The target is ribosomal RNA small subunit methyltransferase G from the Terrabacteria group.

Target sequence: METLEAGARKLGLELTQEQLEQFDVYYHELVDWNRQINLTAITDYEEVQIKHFLDSLTIALAWQPDRGNSVIDVGTGAGIPGIPLKIVFSDIKLVLLEATAKKVSFLHHITQKLGLDDVEIIVGRAEEVARVAQYREKFKLVLSRAVAPLPTLVELTLPFCALGGSFIAQK

Starting minibinder sequence: MKKVSPFQIAIIKDEPGNFIFVFDLLRRYSPRARRRARELARQIDEAIENGDSRKLAALFSEYRKDQ

Folding the sequences together gives this model.
Amino acid sequence: METLEAGARKLGLELTQEQLEQFDVYYHELVDWNRQINLTAITDYEEVQIKHFLDSLTIALAWQPDRGNSVIDVGTGAGIPGIPLKIVFSDIKLVLLEATAKKVSFLHHITQKLGLDDVEIIVGRAEEVARVAQYREKFKLVLSRAVAPLPTLVELTLPFCALGGSFIAQK
Amino acid sequence: MKKVSPFQIAIIKDEPGNFIFVFDLLRRYSPRARRRARELARQIDEAIENGDSRKLAALFSEYRKDQ
């Protein structure tokens, strides 16, 4: 994970040896599971460090945990960007929302394998889960890296956002 | 009468040309806030696709919270 470590340092993030080991385990589990379920098109060791892990950490340019620690990743897929952020900011309370049962199986596996505490995994569609009072307007940070037009993303994400909270999009 | 939009946006330009858009919710999410957020998001996507940096700057100026 030398490429991730160097890139994170340019973002002002000093990753510990334990965090680097977690990202390395995450990479190998991702590639292993991807043989059976389609989690990602990107499986190269260097490309995953840049395009999945480091790209996820660029959220830190716009957000820090002192703004609130309740986070939801809408349409999380293989846990990107939510799990990379949880590895670096271990005190966040993370919700991973994914509609696909096979991907949810991977999410349970990887969160247990990495020893991540305060992670909740929800199987469901964003539109439906956002109507549930337990989750509606409850999160200080809302994330989504889903491939969709920004108008679609704001419709799926802002209903989760607490007053004074934020949705962060990358374009 | 109308002082502040239901949200503000900020942009952080990441090298190499990536943009990070932050939608900060300033008031409770309402049907009007939903419509404004969706329309703003559409204009942002259009401006990015067209390379219209003047349009992006105008949008951020309109929705920028006074700090």

All structures and binding effects described here were predicted by computation, and none should be taken as an experimental finding.

## Candidate 1: N18P

Upon the change N18P, the complex with the target was predicted to form about as readily, so the starting design remained the parent sequence. N18, on the binder's second strand, had only grazed the target's K171. Proline rested against both Q170 and K171, but the binder's R38 and R42 lost their packing on the target's P151. The gain and the losses may have offset each other.

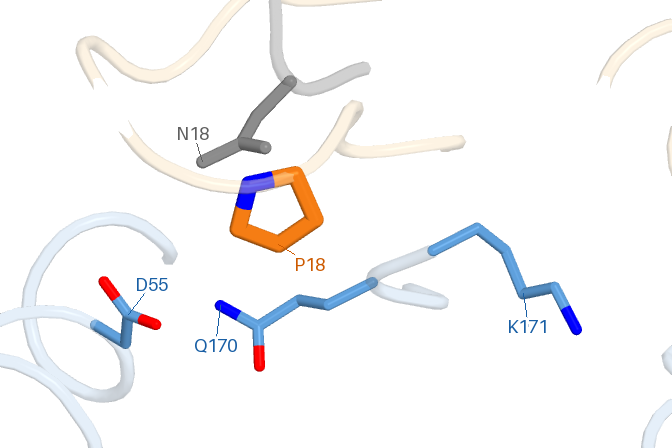
N18P near target residues D55, Q170 and K171, with the old side chain in gray, the new one in orange and the target's residues in blue. Each close-up shows one of several predicted models, with close polar atoms joined by dashes; some don't hold up in repeat predictions, and the text doesn't count them.

## Candidate 2: I12L

For I12L, the call on predicted binding was essentially flat, and the change was not kept. On the binder's first strand, leucine covered the same target residues as isoleucine had, L61 and A62. This small nonpolar patch seemed to accept either shape. The model also placed the binder's D14 close to the target's D55, an unfavorable pairing of negative charges.

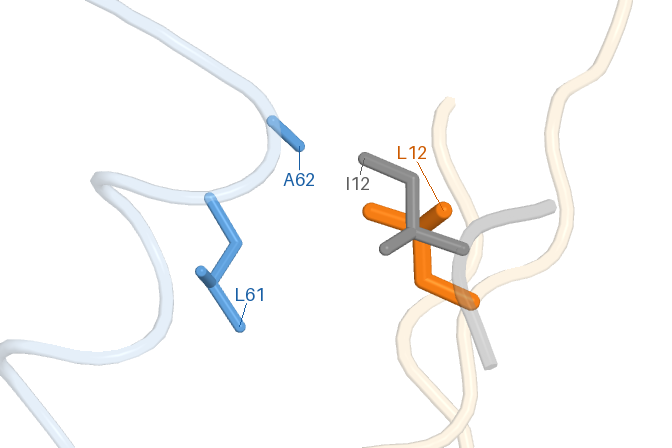
I12L beside target residues L61 and A62.

## Candidate 3: L25H, A37V and I48P

On this prediction, L25H, A37V and I48P together made binding far weaker, and they were discarded. The variant could not be placed on the target with confidence.

In the parent sequence, L25 on the second strand had packed against the target's C161 while its backbone hydrogen-bonded to G164 and G165. On the binder's first helix, A37 had lightly brushed the target's V154 and L158, and I48 had rested on K171. Histidine brought polarity to a packing position, valine is less suited to a helix than alanine, and proline interrupts helical hydrogen bonding. Any of these could have contributed.

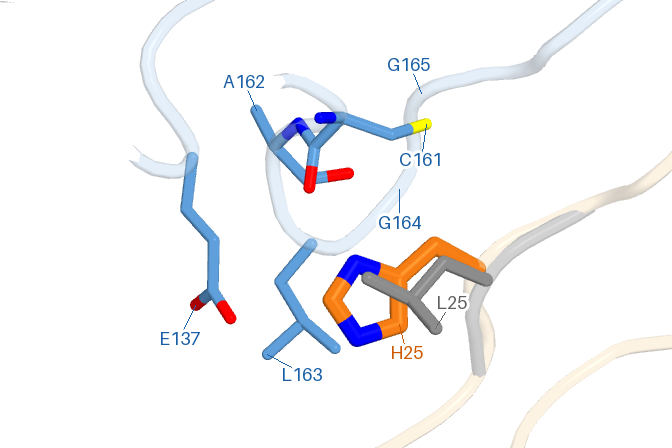
L25H with target residues E137 and C161 through G165.

## Candidate 4: D14L, E15R and R38F

The variant with D14L, E15R and R38F was compared with the parent sequence, and its predicted binding was judged better. It became the new parent sequence.

On the first strand, D14 had lain against the target's L61, whereas L14 packed on T58. E15 had made no lasting contact, while R15 formed a salt bridge with the target's D55. Two acidic side chains near an acidic target residue had thus given way to a nonpolar one and a complementary charge. On the helix, F38 kept the arginine's packing against the target's P151 and E155 but gave up its salt bridge to E155.

Some packing by the binder's I12, I20 and I48 was also lost. Better charge matching and more nonpolar surface could explain the net gain, but no single change could be credited.

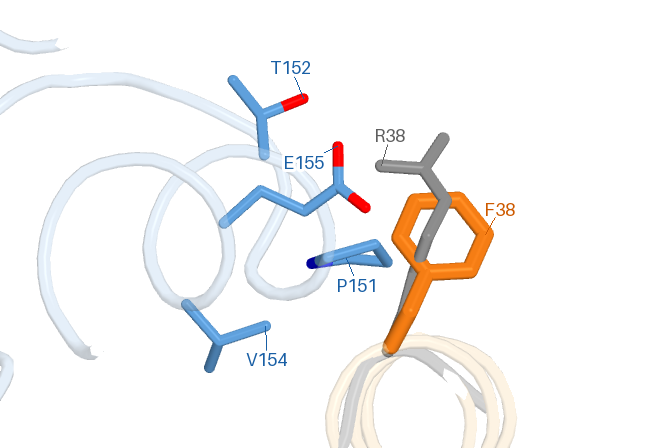
R38F with target residues P151, T152, V154 and E155.

## Candidate 5: D45I

Against the parent sequence, D45I lost heavily on predicted affinity and was dropped. D45, on the binder's helix, had packed against the target's L150, hydrogen-bonded to that residue's backbone and formed a salt bridge with K171. Isoleucine packed on L150, P151 and V154 but could make neither polar interaction.

Contacts shifted elsewhere too, with some gains along the second strand while the binder's F23 came away from L150 and V154. Extra nonpolar contact at position 45 apparently could not replace a polar anchor, and it may have displaced useful packing nearby.

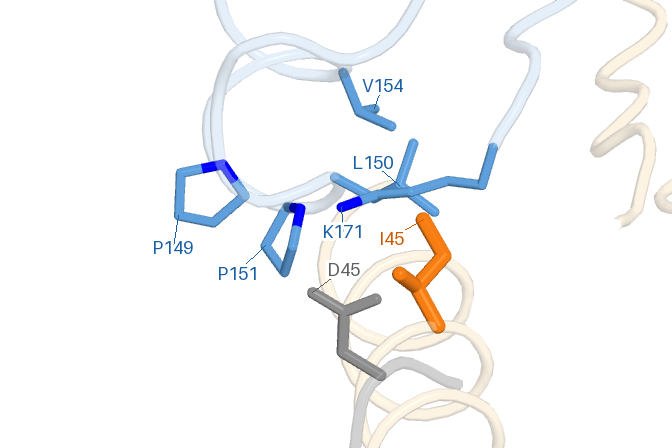
D45I among target residues P149, L150, P151, V154 and K171.

## Candidate 6: D45S

With D45S, the complex was predicted to form less readily, and the parent sequence stood. Serine only skimmed the target's L150 and P151, making neither the aspartate's hydrogen bond to the L150 backbone nor its salt bridge to K171. The penalty was smaller than with isoleucine, perhaps because a small polar residue left the surrounding packing undisturbed.

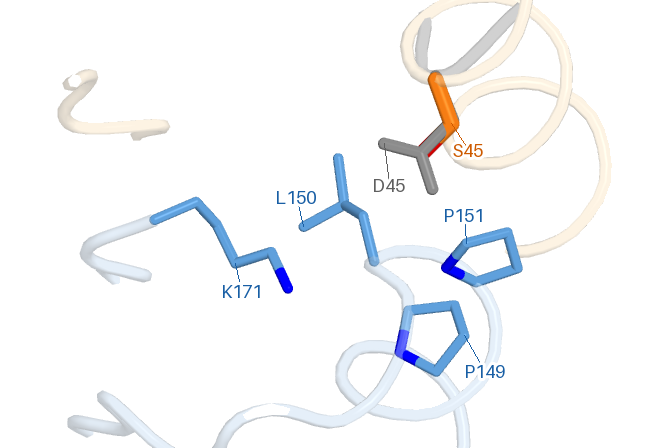
D45S with target residues P149, L150, P151 and K171.

## Candidate 7: R15H, F19P and D45I

The call for R15H, F19P and D45I was that predicted binding was sharply down, and none was kept. No reliable bound arrangement emerged.

R15 had paired with the target's D55, a role poorly suited to a shorter, mostly neutral histidine. F19 had hydrogen-bonded to the target's K171 backbone to backbone, and proline lacks the amide hydrogen used in strand pairing. D45I had already been very costly alone, so the effects of the other two changes remained uncertain.

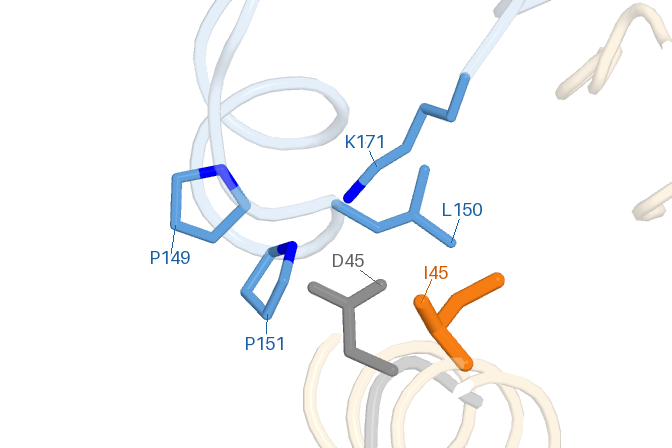
D45I with target residues P149, L150, P151 and K171, shown with the variant laid onto the parent sequence's pose.

## Candidate 8: I12V, F19L and A41G

As modelled, I12V, F19L and A41G made binding weaker, and they were not carried forward. All three made side chains smaller. V12 no longer held the contact that isoleucine had made with the target's L61, while L19 preserved the backbone hydrogen bond to K171. On the helix, A41 had packed against the target's L150, P151 and V154, but glycine made only glancing contact with the first two.

New contacts from the binder's L14 to L61 and from N18 to D55 did not make up the difference. Thinner packing and glycine's tendency to loosen helices were plausible causes, though the changes were not separated.

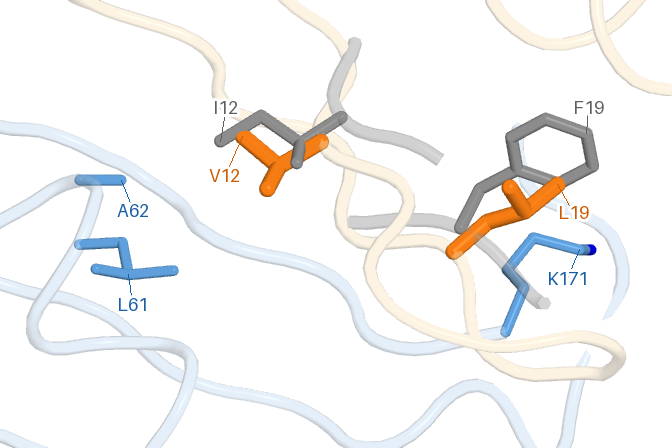
F19L and I12V with target residues L61, A62 and K171.

## Candidate 9: A41M

When A41M was weighed against the parent sequence, its predicted binding came out better, and the change was carried forward. Methionine met the same target residues as alanine, L150, P151 and V154, at the start of a target helix. Its longer, flexible side chain probably filled this nonpolar surface more completely.

The neighboring binder residues adjusted. F21 traded contact with the target's K171 for F167, F23 traded L150 for L158, I12 regained A62, and Y29 lost P159.

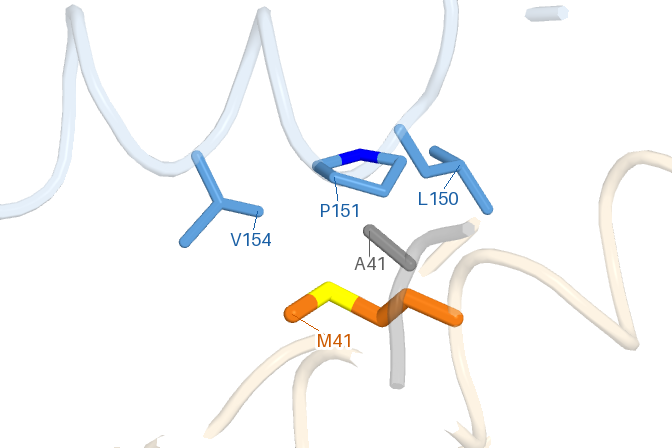
A41M against target residues L150, P151 and V154.

## Candidate 10: D24Y

D24Y lost to the parent sequence by a wide margin on predicted affinity and was rejected. D24, on the second strand, had hydrogen-bonded to the target's S166. In the starting design it had also formed a salt bridge with R67. Tyrosine lay loosely near A62, R67, G165 and S166 without that hydrogen bond, and the binder's F21, L25 and F38 each lost some packing. A large neutral ring seemed a poor match for this polar site.

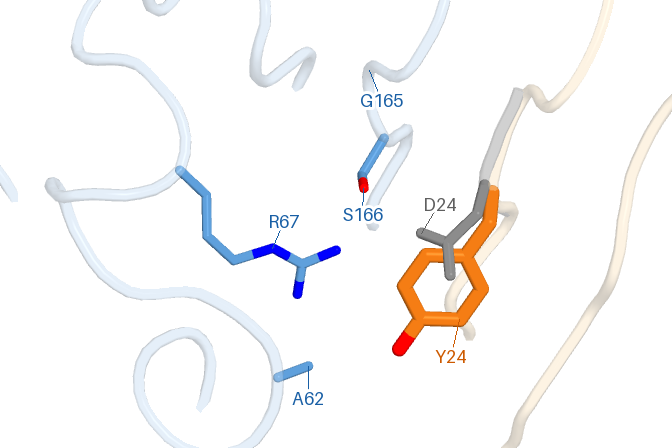
D24Y with target residues A62, R67, G165 and S166.

## Candidate 11: D24E

Upon D24E, the complex was predicted to form far less readily, so aspartate stayed. Glutamate kept the negative charge, yet it lost the hydrogen bond to the target's S166 and made only marginal contact with R67, G165 and S166. Packing by the binder's I12, F21 and F38 also diminished. Together with the tyrosine result, this suggested that the site depended on the short reach of aspartate, and that charge alone was insufficient.

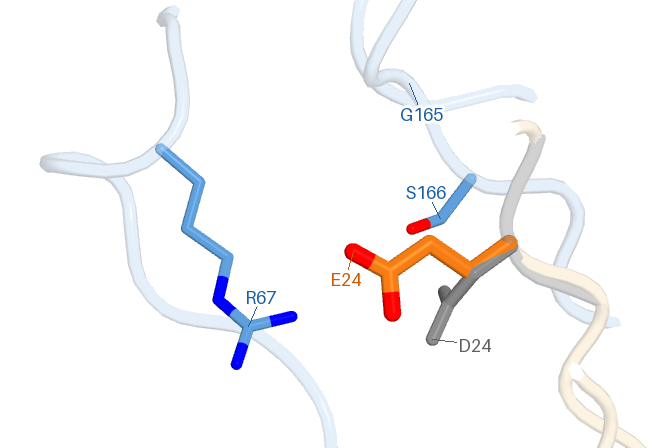
D24E with target residues R67, G165 and S166.

## Candidate 12: P16L, I20L and L25K

For P16L, I20L and L25K, the call was a steep fall in predicted binding, and the set was discarded. The model found no dependable placement for the binder.

P16, in the loop between the binder's first two strands, had made no persistent target contact, although it may have shaped the turn. I20 had packed on the target's T58. L25 had packed on C161 and L163 and paired with the backbone of G164 and G165. Putting a charged lysine against those nonpolar residues was a likely liability, but this candidate did not isolate it.

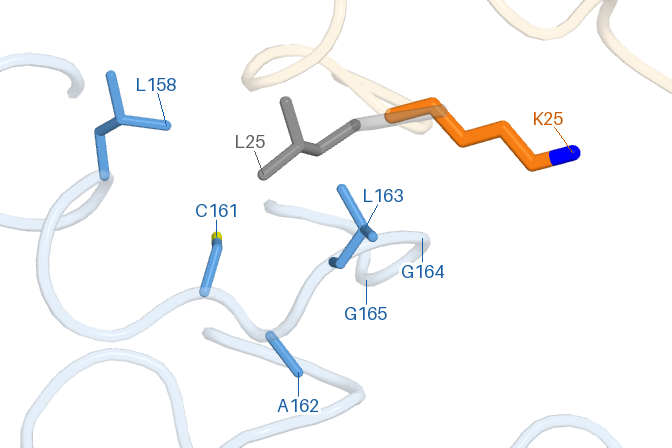
L25K with target residues L158 and C161 through G165.

## Candidate 13: L25A

On this prediction, L25A alone made binding much weaker, and leucine was retained. Again there was no trustworthy model of the complex. Alanine could in principle make the same backbone hydrogen bonds to the target's G164 and G165, but it lacks leucine's reach toward C161 and L163. The leucine side chain therefore appeared necessary to secure this end of the paired strands, which also fitted the results for the candidates containing H25 and K25.

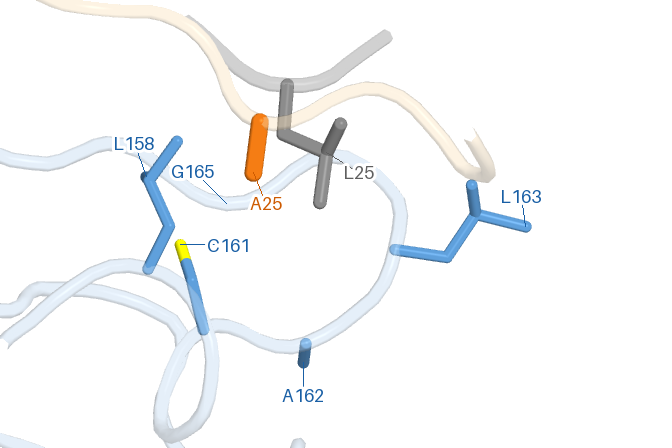
L25A with target residues L158, C161, A162, L163 and G165.

## Candidate 14: R34N

The R34N variant was set against the parent sequence, and its predicted binding was judged far worse. It was not kept. R34, on the binder's helix, had formed a salt bridge with the target's E155, whereas the shorter, neutral asparagine had no stable target contact.

The binder's F21, F23 and R28 also lost packing on the target's F167, L158 and L163, respectively, and new contacts from F7, N18 and F21 did not compensate. The penalty could have come from the missing charge pair, the wider rearrangement or both.

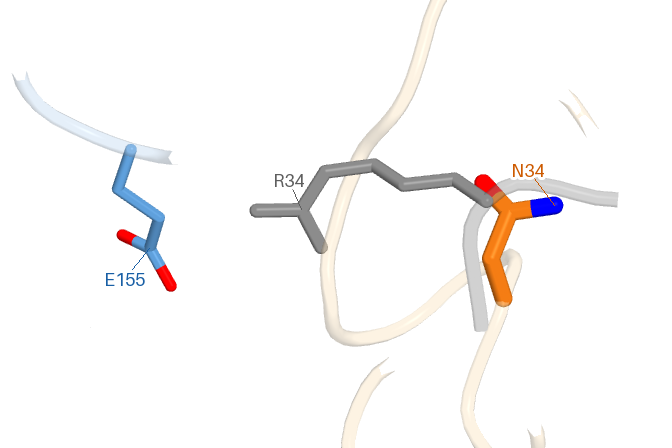
R34N near target residue E155.

## Candidate 15: G17H, D24I and R34F

Against the parent sequence, the variant with G17H, D24I and R34F lost badly on predicted affinity and was set aside. Its position on the target could not be modelled with confidence.

G17 had sat in a binder loop, just touching the target's K171, and histidine may have restricted that turn. Isoleucine could not reproduce the D24 hydrogen bond to the target's S166, nor phenylalanine the R34 salt bridge to E155. Other replacements at 24 and 34 had each been very costly alone, so little could be inferred about G17H.

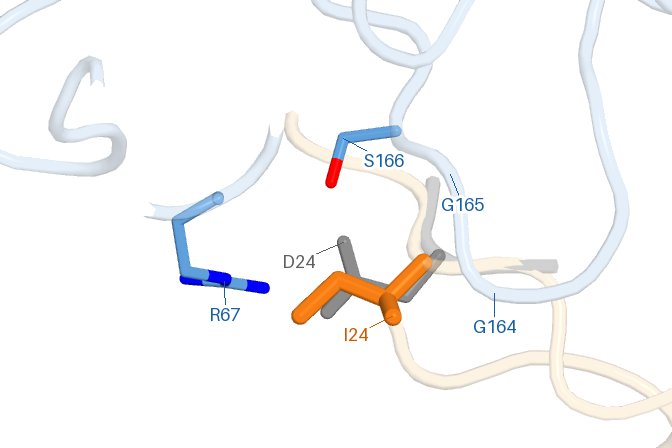
D24I with target residues R67, G164, G165 and S166.

## Candidate 16: F19E

With F19E, the complex was expected to form much less readily, and the change was dropped. Glutamate retained the backbone hydrogen bond that phenylalanine had made to the target's K171, so the direct contact did not explain the result. Elsewhere, the binder's I12 left L61 and A62, and F21 left F167, while L14 gained L61 and N18 gained D55. One possibility was that the phenyl ring supported the binder's own fold in a way that a charged side chain could not.

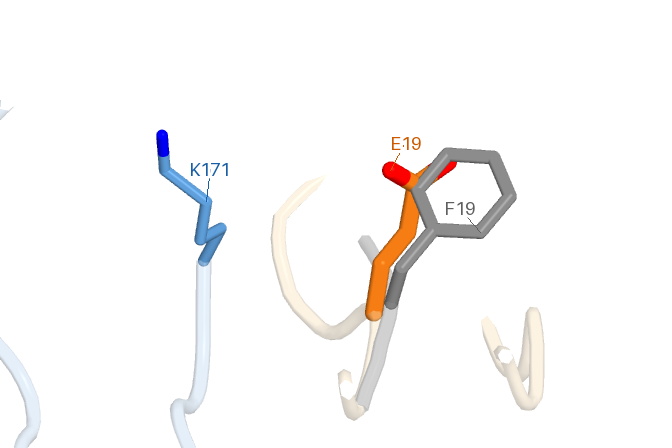
F19E beside target residue K171.

## Candidate 17: D45S

The call for D45S, now in a parent sequence containing M41, was that predicted binding was roughly flat. Aspartate was kept. This time serine preserved both the packing on the target's L150 and the hydrogen bond to its backbone. The salt bridge to K171 and the contact with P149 were lost, and the binder's M41 came off L150.

The same change had been harmful in candidate 6, where serine missed that hydrogen bond. The comparison suggested that the bond to the L150 backbone mattered more than the salt bridge, and that serine's ability to make it depended on its neighbors.

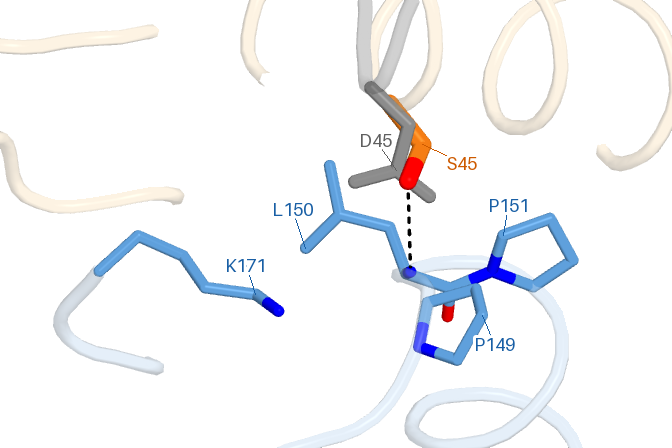
D45S in the M41 background, with target residues P149, L150, P151 and K171.

## Candidate 18: I20L

As predicted by the model, I20L made binding stronger, and it was adopted. On the second strand, isoleucine had packed against the target's helical T58. Leucine instead packed on I168 in the partner strand, and the binder's V22 gained contact with A62. Moving the side chain's branch farther from the backbone may have allowed a closer fit between the strands.

The gain came despite the loss of I12 packing on A62, F23 packing on L158 and the R34 salt bridge to E155. That bridge was thus dispensable here, and may not have been the whole explanation for R34N. The result also indicated that I20L was unlikely to have driven the loss in candidate 12.

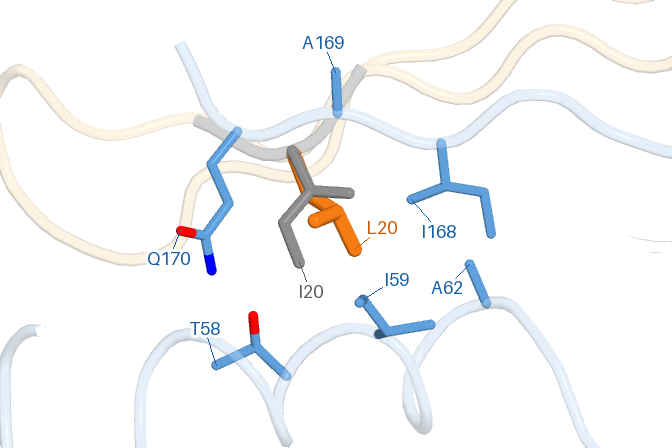
I20L with target residues T58, I59, A62, I168, A169 and Q170.

## The resulting design

Candidate 18 was the best design overall. It carried D14L, E15R, I20L, R38F and A41M, its interface was modelled with confidence, and its predicted binding was far better than that of the starting design.

Final sequence: MKKVSPFQIAIIKLRPGNFLFVFDLLRRYSPRARRRAFELMRQIDEAIENGDSRKLAALFSEYRKDQ

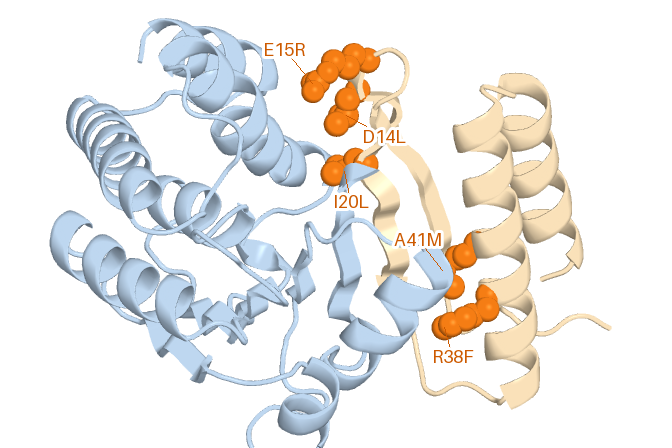
The whole final complex, with the target in pale blue, the binder in pale orange and the side chains that differ from the start as orange spheres.

## What the predictions favored

The predictions favored a binder strand paired with the target's G164 to K171 strand through the backbones of F19, F21, F23 and L25. Its side chains were mostly large and nonpolar, with F21 and F23 on the target's V154 and F167, L20 on I168, V22 on A62, and L25 on C161 and L163. The exception was position 24, where aspartate engaged S166 and R67 and even glutamate was a poor substitute.

On the binder's helix, the favored design covered the target's L150, P151 and V154 with nonpolar residues, namely F38, M41 and I44. Methionine outperformed alanine at 41. Position 45 did best with a short polar side chain that could hydrogen-bond to the L150 backbone, and aspartate did so more consistently than serine. On the first strand, L14 against the target's T58 and R15 paired with D55 belonged to the best design, although they and F38 were only introduced together.

The predictions argued against shrinking L25, enlarging D24, putting glutamate at 19 or isoleucine at 45, and replacing R34 with asparagine. Polar residues at 25, glycine at 41 and proline at 19 or 48 also appeared in weaker candidates, but only alongside other changes.